# Antibody substitutions against a Rhizobium Rap1a domain protein

Our target is a Rap1a immunity protein domain-containing protein from Rhizobium.

Target sequence: MSSIAVAVLLAVVTSKSPTGFTDAGLLIADCNSSSRQLVSGYVIGWLDKWNRDDFLARRGIAQSIPNVRAMTNWGYFGESVGVDICISPQLDPAKITGMFCDFLTHNPTLKDAPAEDVMNTFTRGNFLCDKQ

Starting antibody Fv, numbered sequentially along each chain: VH: EVKLEESGGGLVQPGGSMKLSCVASGITFSDRYMSWVRQSPEKGLEWVAEIRKELQNYATHYAASVKGRFTISRDDSKSSVYLQMNNLRPEDTGIYYCTTQPGRFFGIDYWGQGTSLTVSS VL: DIVLTQSPASLAVSLGQRATISCRASESLRFDLINLLNWFQQRPGQPPKLLIYAASNLESGVPARFSGSGSGTDFSLNIHPMEEDDTAMYFCQQYYKVPYTFGGGTKLEIK

In silico complex, binder last:
């Protein structure tokens, strides 16, 4: 096995997850300042990405019937992108941003967490699909 | 000043019905989850029911011991939450507190003074 | 149902010393990045009062001598220094999942 191949493999196995562009501490600061609209942009961007990923997961499962292996693979993707959250299309993004800022500023111990992980936690805690 | 004022408690026979009310002031009621928590010497503090806000489609949840017998409801125009209690049992005896919290990841920051319910023959 | 076991059931602490109350959950209370556990204080004849939320966040207006720590299934409330006004019952509560449950309580007194 070449030295280059070994070095590449070790980097993949031992490397930490890449840091995102934004941590929660940056958004907490923006929530408390005249830069609050940057948090709204983050929220909308995250939700738009989620909405497309949710659609792709649901379509992938439906188009894979009756292929169990393909359906299972799309199921794993769906779980990773949050198909278990339900957000009304009529919901005002400004309202979601206000809720997210309240969440951020009341949880300062999350300041060093990746913003995308904090947003995922926030949405799963507030918008979990209710089967009751 | 935030104020939660319960009413409607009292003495009732087993199998009877009672409706508790709670009026809130000093908060934006429509932005709040509302709950009922009861306390007795035998069982301590016991969460009873919650009703969420419009954003969560006013979703409700109940303790297993009261499910099917109790109904929580709210009227945001009156800043009020209610607990309809049917088919009451002696083990429902206790002090019933109206409580509120801003949302899912927030603590219960305000409690009423409580209203006493006694279910006895 | 998630069972919360508080220990000790009763605790006597000298003025100025440290009081530590434990709460153990039968299941993890960690929802992703947040531990969904409250601590309440209840003085005789009064409703409970929130001290700590999300295991470690101090509620506004609560003195800094109160602190919460722990993660997953094991949590602690610390009071240091102990003051006379801290004589009360203390309860933990989980809000990780329905039904939300309370610990049995800890009676804290001045020794």

Every structure and binding effect here is inferred by computation rather than observed.

1. We begin with VL N57Q, which is likely neutral for binding relative to the starting design. The asparagine, in CDR-L2, hydrogen-bonds to target N107 and the backbone of H106. The longer glutamine instead lies against target P108 and bonds to T109, apparently an even trade. The start remains our working design.

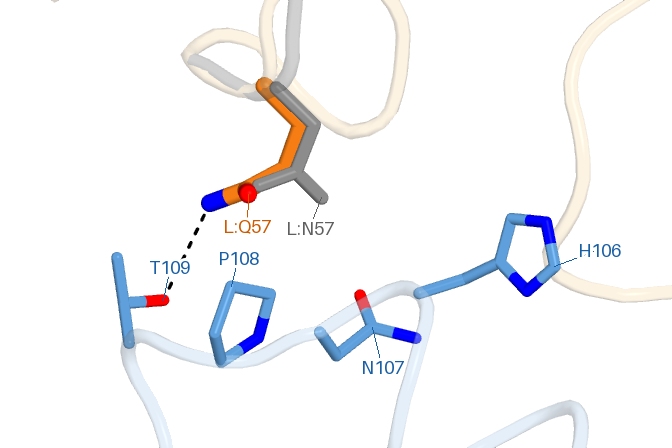
VL N57Q near target H106, N107, P108 and T109, with the old side chain gray, the new one orange and the target blue. The close-ups each come from a single predicted structure, whose polar contacts are dashed; some don't hold up in repeat predictions, and the text doesn't count them.

2. This candidate pairs VH Q56R in CDR-H2 with VL F31L in CDR-L1, and my prediction is that it weakens binding. The glutamine only grazes target N126, while the phenylalanine covers target T121, R124 and G125. The variant cannot be placed reliably, so the added charge, the lost ring or both could be responsible.

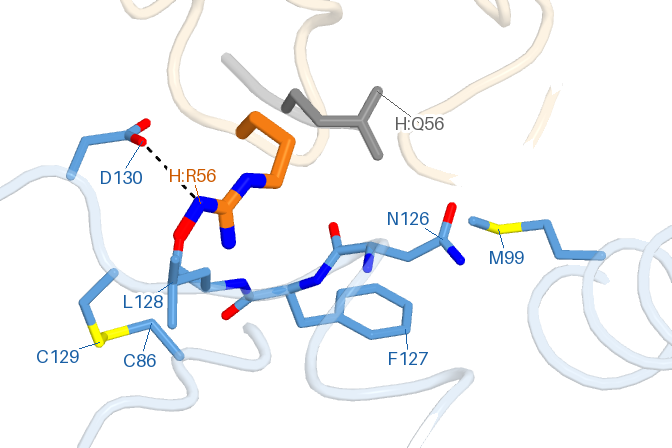
VH Q56R with target residues including M99, N126 and F127.

3. Binding is modelled for VL D32N with VL L33F, both in CDR-L1, and the pair hurts it. The aspartate has a hydrogen bond to target T121 and a salt bridge to R124, and the leucine rests on target L110, D117 and V118. No dependable pose emerges. A ring may crowd that patch, but we cannot separate this from the lost charge.

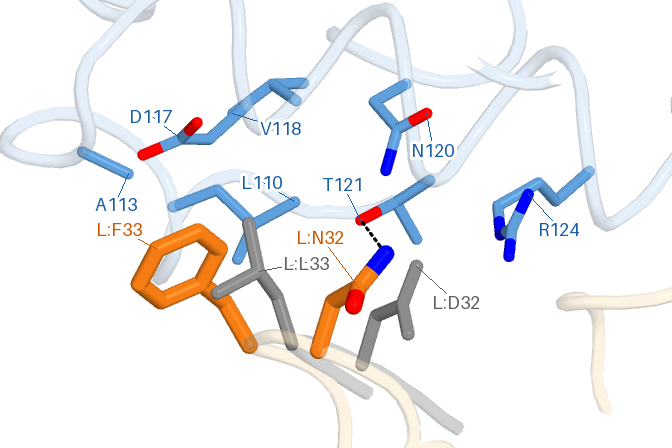
VL D32N and L33F near target L110, D117, V118, T121 and R124.

4. At the same positions, VL D32E with VL L33V is likely neutral for binding. Valine keeps the leucine's partners, while glutamate only brushes the target and gives up the salt bridge. Elsewhere, some CDR-L1 packing goes, VH F106 gains target F103, and VL N57 gains bonds to target T109. The bridge seems dispensable here, but we keep neither substitution.

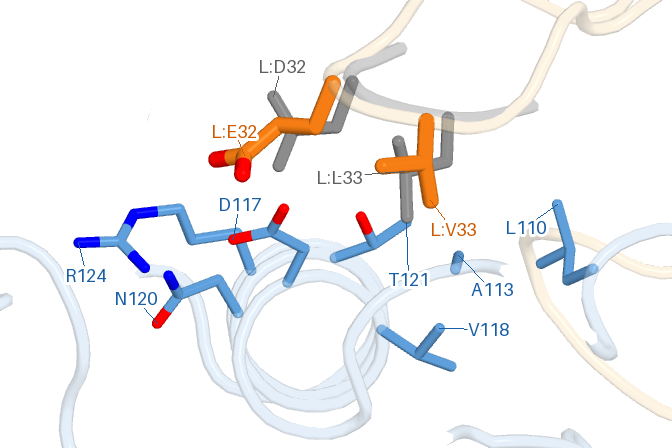
VL D32E and L33V near target L110, D117, V118, T121 and R124.

5. Now take VH L55E, in CDR-H2, which I expect to strengthen binding. The leucine touches target L91, M99 and F127. Glutamate lets go of F127, keeps the other two and forms a salt bridge with target K95. Plausibly, its carbon stem suits the nonpolar surface while its tip meets the lysine. This becomes the working design.

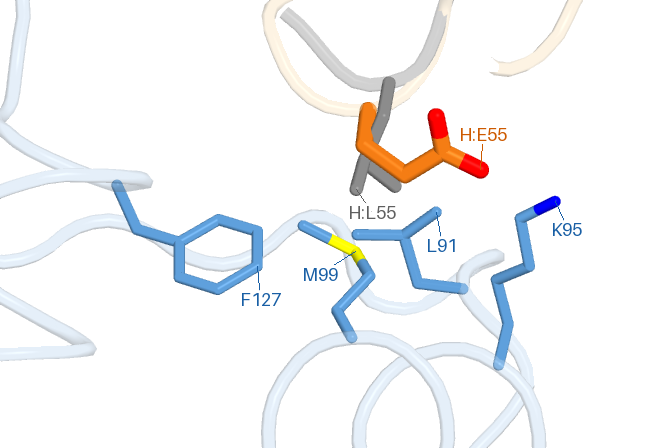
VH L55E among target L91, K95, M99 and F127.

6. We model binding for VL L36D with VL N57Q, and together they help. VL Q57 exchanges a bond to the backbone of target H106 for one to T109. VL position 36, in CDR-L1, makes no lasting contact before or after. Since N57Q alone looks neutral in the starting design, the contacts leave this gain unexplained. Both substitutions go forward.

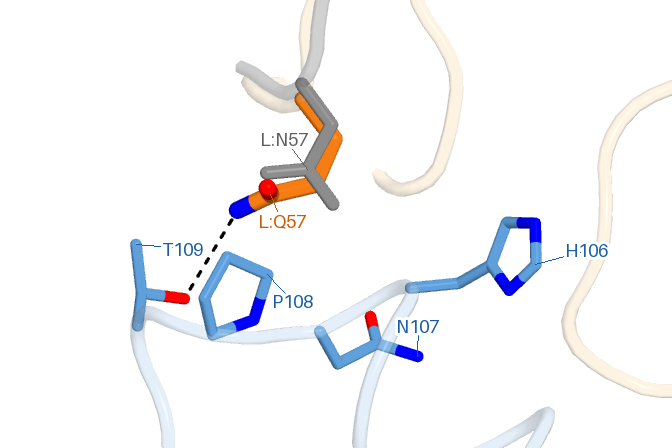
VL N57Q beside target H106, N107, P108 and T109.

7. VL F31L with VL I34S is likely very detrimental to binding, relative to the working design. In CDR-L1, the phenylalanine lies across target T121, R124 and G125, and the isoleucine meets target F103. The candidate finds no convincing pose. Lost hydrophobic packing is a reasonable explanation, though this pair cannot tell us which loss matters more.

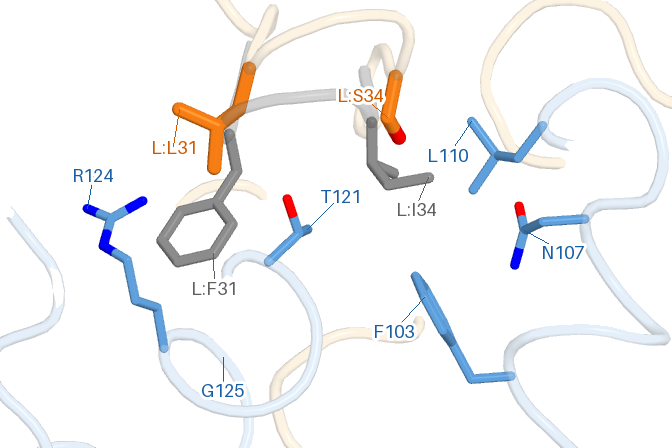
VL F31L and I34S laid onto the earlier pose, near target F103, T121, R124 and G125.

8. For VH R104Q with VH F105S, in CDR-H3, my prediction is much weaker binding. The arginine leans on target G125, and the phenylalanine nestles among target F103, T121, F122 and G125. The new contacts are uncertain. Serine could hardly fill the ring's space, but replacing the arginine may cost something too.

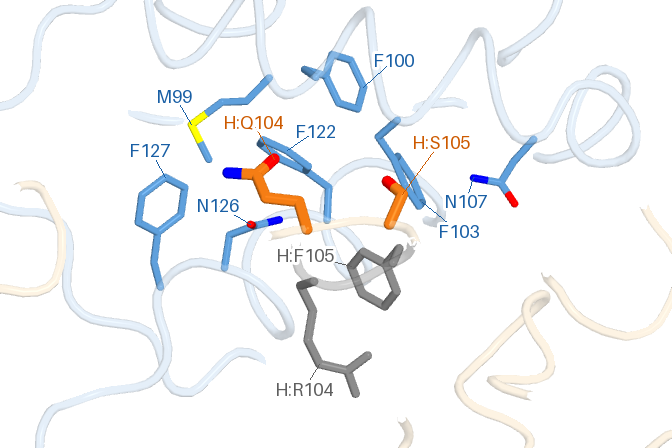
VH R104Q and F105S laid onto the earlier pose, near target M99, F103 and F122.

9. Binding is computed for VH E54D with VL L33S, and it suffers greatly. The CDR-H2 glutamate only just reaches target K95, whereas the leucine sits against target L110, D117 and V118. I suspect the loss of that nonpolar side chain, but we have no trustworthy pose and neither substitution is isolated.

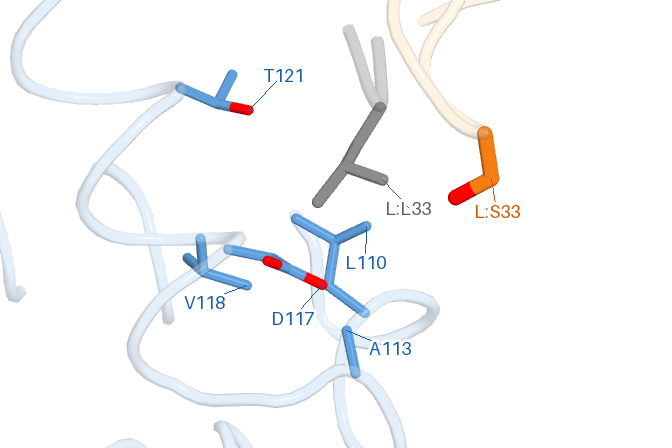
VL L33S laid onto the earlier pose, near target L110, D117 and V118.

10. VH F106H with VL L33D is likely to damage binding severely. The CDR-H3 phenylalanine contacts target D102, F103 and H106, and histidine offers a smaller, more polar ring. The aspartate would bring a negative charge beside target D117 and the nonpolar L110 and V118. Either could explain why no clear binding mode appears.

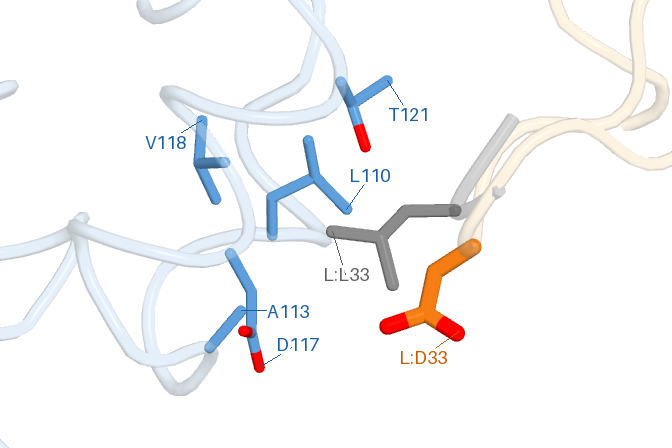
VL L33D laid onto the earlier pose, near target L110, D117 and V118.

11. With VH E55F and VH R104T, I expect far weaker binding. Phenylalanine cannot keep the salt bridge to target K95, and threonine may be too short to reach target G125 as arginine does. The candidate has no reliable placement, so both explanations are tentative.

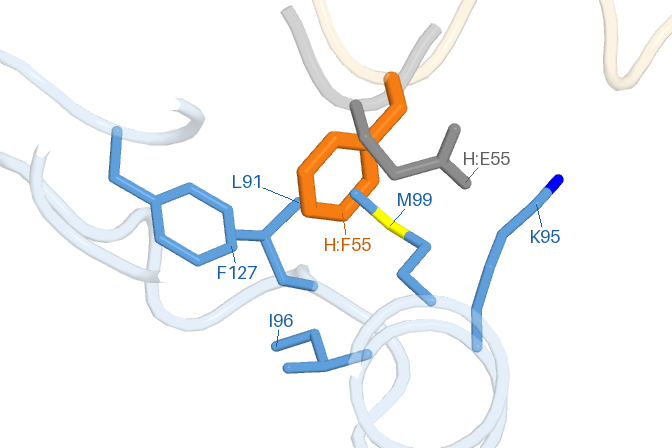
VH E55F among target L91, K95, I96, M99 and F127.

12. We model VL F31S alone, and it hurts predicted binding badly. The ring that covers target T121, R124 and G125 becomes a small polar group, and the pose is no longer well defined. This time the loss belongs to one position, and I infer that this stretch of target helix needs a broad packing surface.

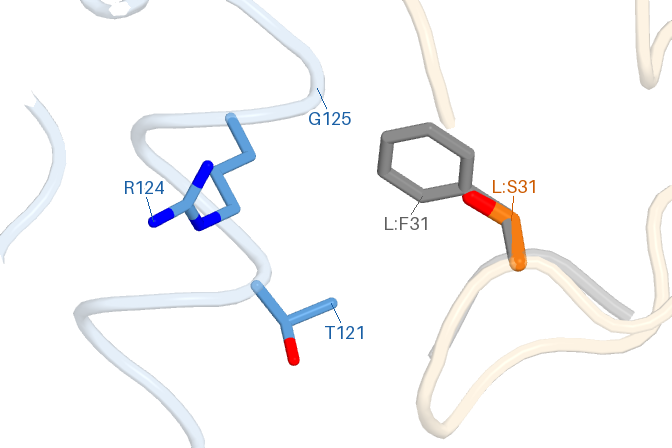
VL F31S beside target T121, R124 and G125.

13. VL Y53S with VL Y95N is likely beneficial for binding. Framework residue VL Y53 presses against target H106 and bonds to its backbone, whereas serine hydrogen-bonds to that histidine without the bulk. VL position 95, in CDR-L3, has no persistent contact in either form. The smaller serine may fit more comfortably, but the credit belongs to the pair, and both join the working design.

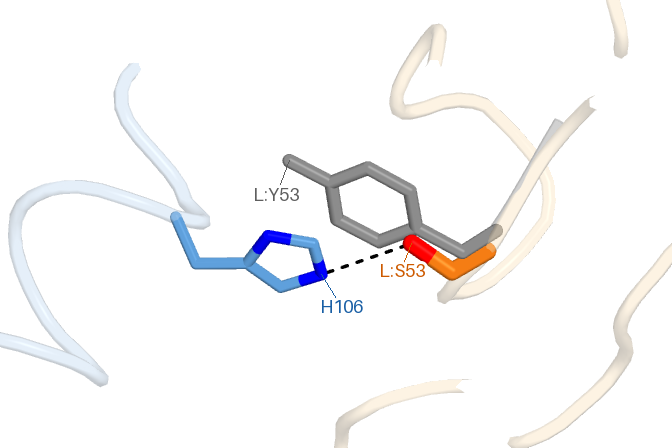
VL Y53S beside target H106.

14. My prediction for VL I34S alone is that it weakens binding sharply. The isoleucine rests against target F103, and with serine no credible pose remains. That modest-looking hydrophobic contact seems important, although the isoleucine might also support the shape of CDR-L1.

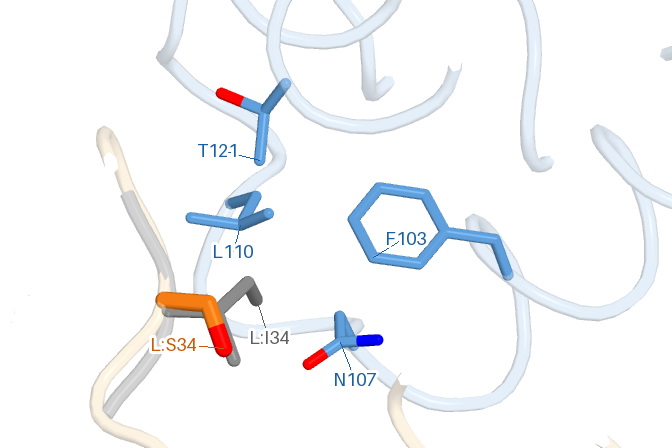
VL I34S near target F103, N107, L110 and T121.

15. Binding is computed for VH E55Y, which neither helps nor hurts appreciably. Tyrosine drops the salt bridge to target K95 and lies on L91, M99 and F127. VH K53 also loses target M99, and VH Q56 loses its bond to the backbone of target N126. Broader packing may compensate, though the original leucine has the same partners, so contacts alone do not settle it. We keep glutamate.

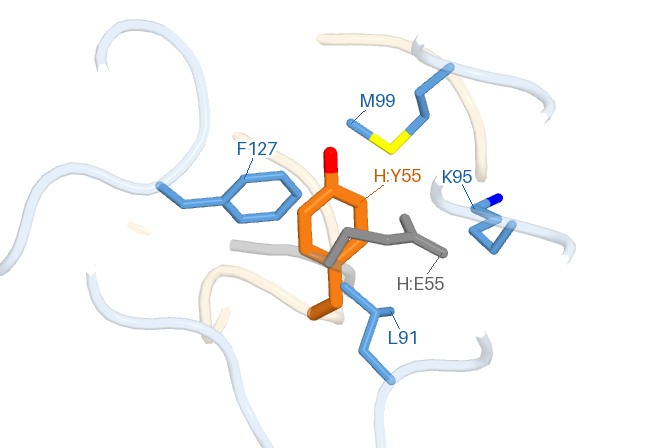
VH E55Y among target L91, K95, M99 and F127.

16. VL D32Y with VL I34L is likely detrimental to binding. Tyrosine replaces the salt bridge to target R124 with packing and a hydrogen bond, and leucine reaches target N107 and L110 as well as F103. VH F105 gains target F122, while VH Q56 loses its bond to target N126. The extra contacts apparently fail to offset the altered charge or shape.

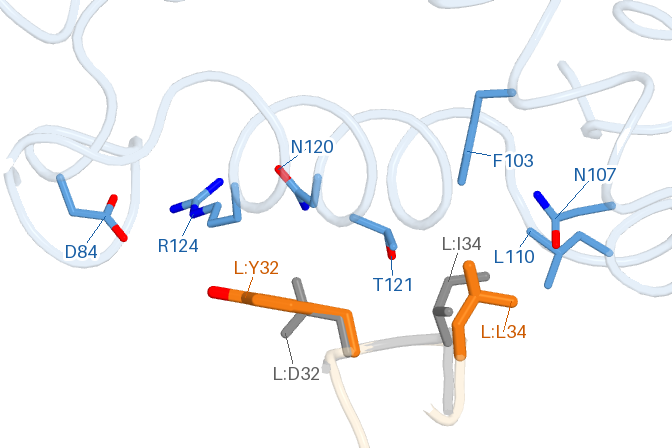
VL D32Y and I34L near target F103, N107, L110, T121 and R124.

17. For VH F106W with VL L33P, I expect much weaker binding. Tryptophan may be too large where phenylalanine meets target D102, F103 and H106. Proline removes the leucine that touches target D117 and V118, and could distort CDR-L1. Without a dependable pose, we cannot choose between these explanations.

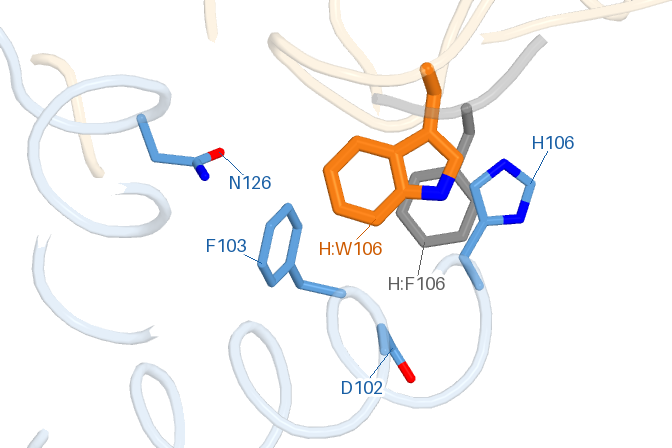
VH F106W near target D102, F103, H106 and N126.

The best design overall is candidate 13, carrying VH L55E and VL L36D, Y53S, N57Q and Y95N. It is predicted to bind far better than the start, with moderate confidence in the modelled interface.

Final sequence: VH: EVKLEESGGGLVQPGGSMKLSCVASGITFSDRYMSWVRQSPEKGLEWVAEIRKEEQNYATHYAASVKGRFTISRDDSKSSVYLQMNNLRPEDTGIYYCTTQPGRFFGIDYWGQGTSLTVSS VL: DIVLTQSPASLAVSLGQRATISCRASESLRFDLINDLNWFQQRPGQPPKLLISAASQLESGVPARFSGSGSGTDFSLNIHPMEEDDTAMYFCQQNYKVPYTFGGGTKLEIK

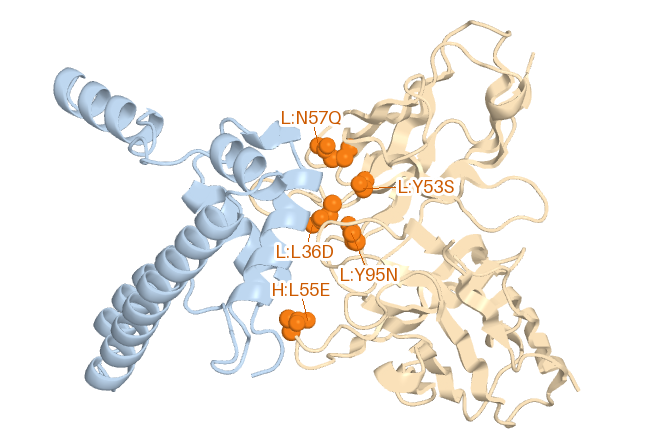
The whole final complex, with the target pale blue, the binder pale orange and side chains that differ from the start as orange spheres.

So what does this target want? The predictions favor hydrophobic side chains against its helices. The clearest cases are the aromatic VL F31, on target R124 and G125, and the branched VL I34, on target F103. Paired substitutions also support keeping VH R104, the rings of VH F105 and F106, and a compact nonpolar residue, leucine or perhaps valine, at VL 33.

Around that core, they favor glutamate at VH 55 facing target K95, with tyrosine about as good, and tentatively an acidic residue at VL 32 near target R124. VL S53 and Q57 supply hydrogen bonds to target H106 and T109, although their predicted gains come only alongside VL Y95N and L36D, respectively.

Above all, the predictions advise against trading the hydrophobic residues of CDR-L1 and CDR-H3 for small polar ones. Candidates that add bulk, charge or proline at those positions also fare poorly.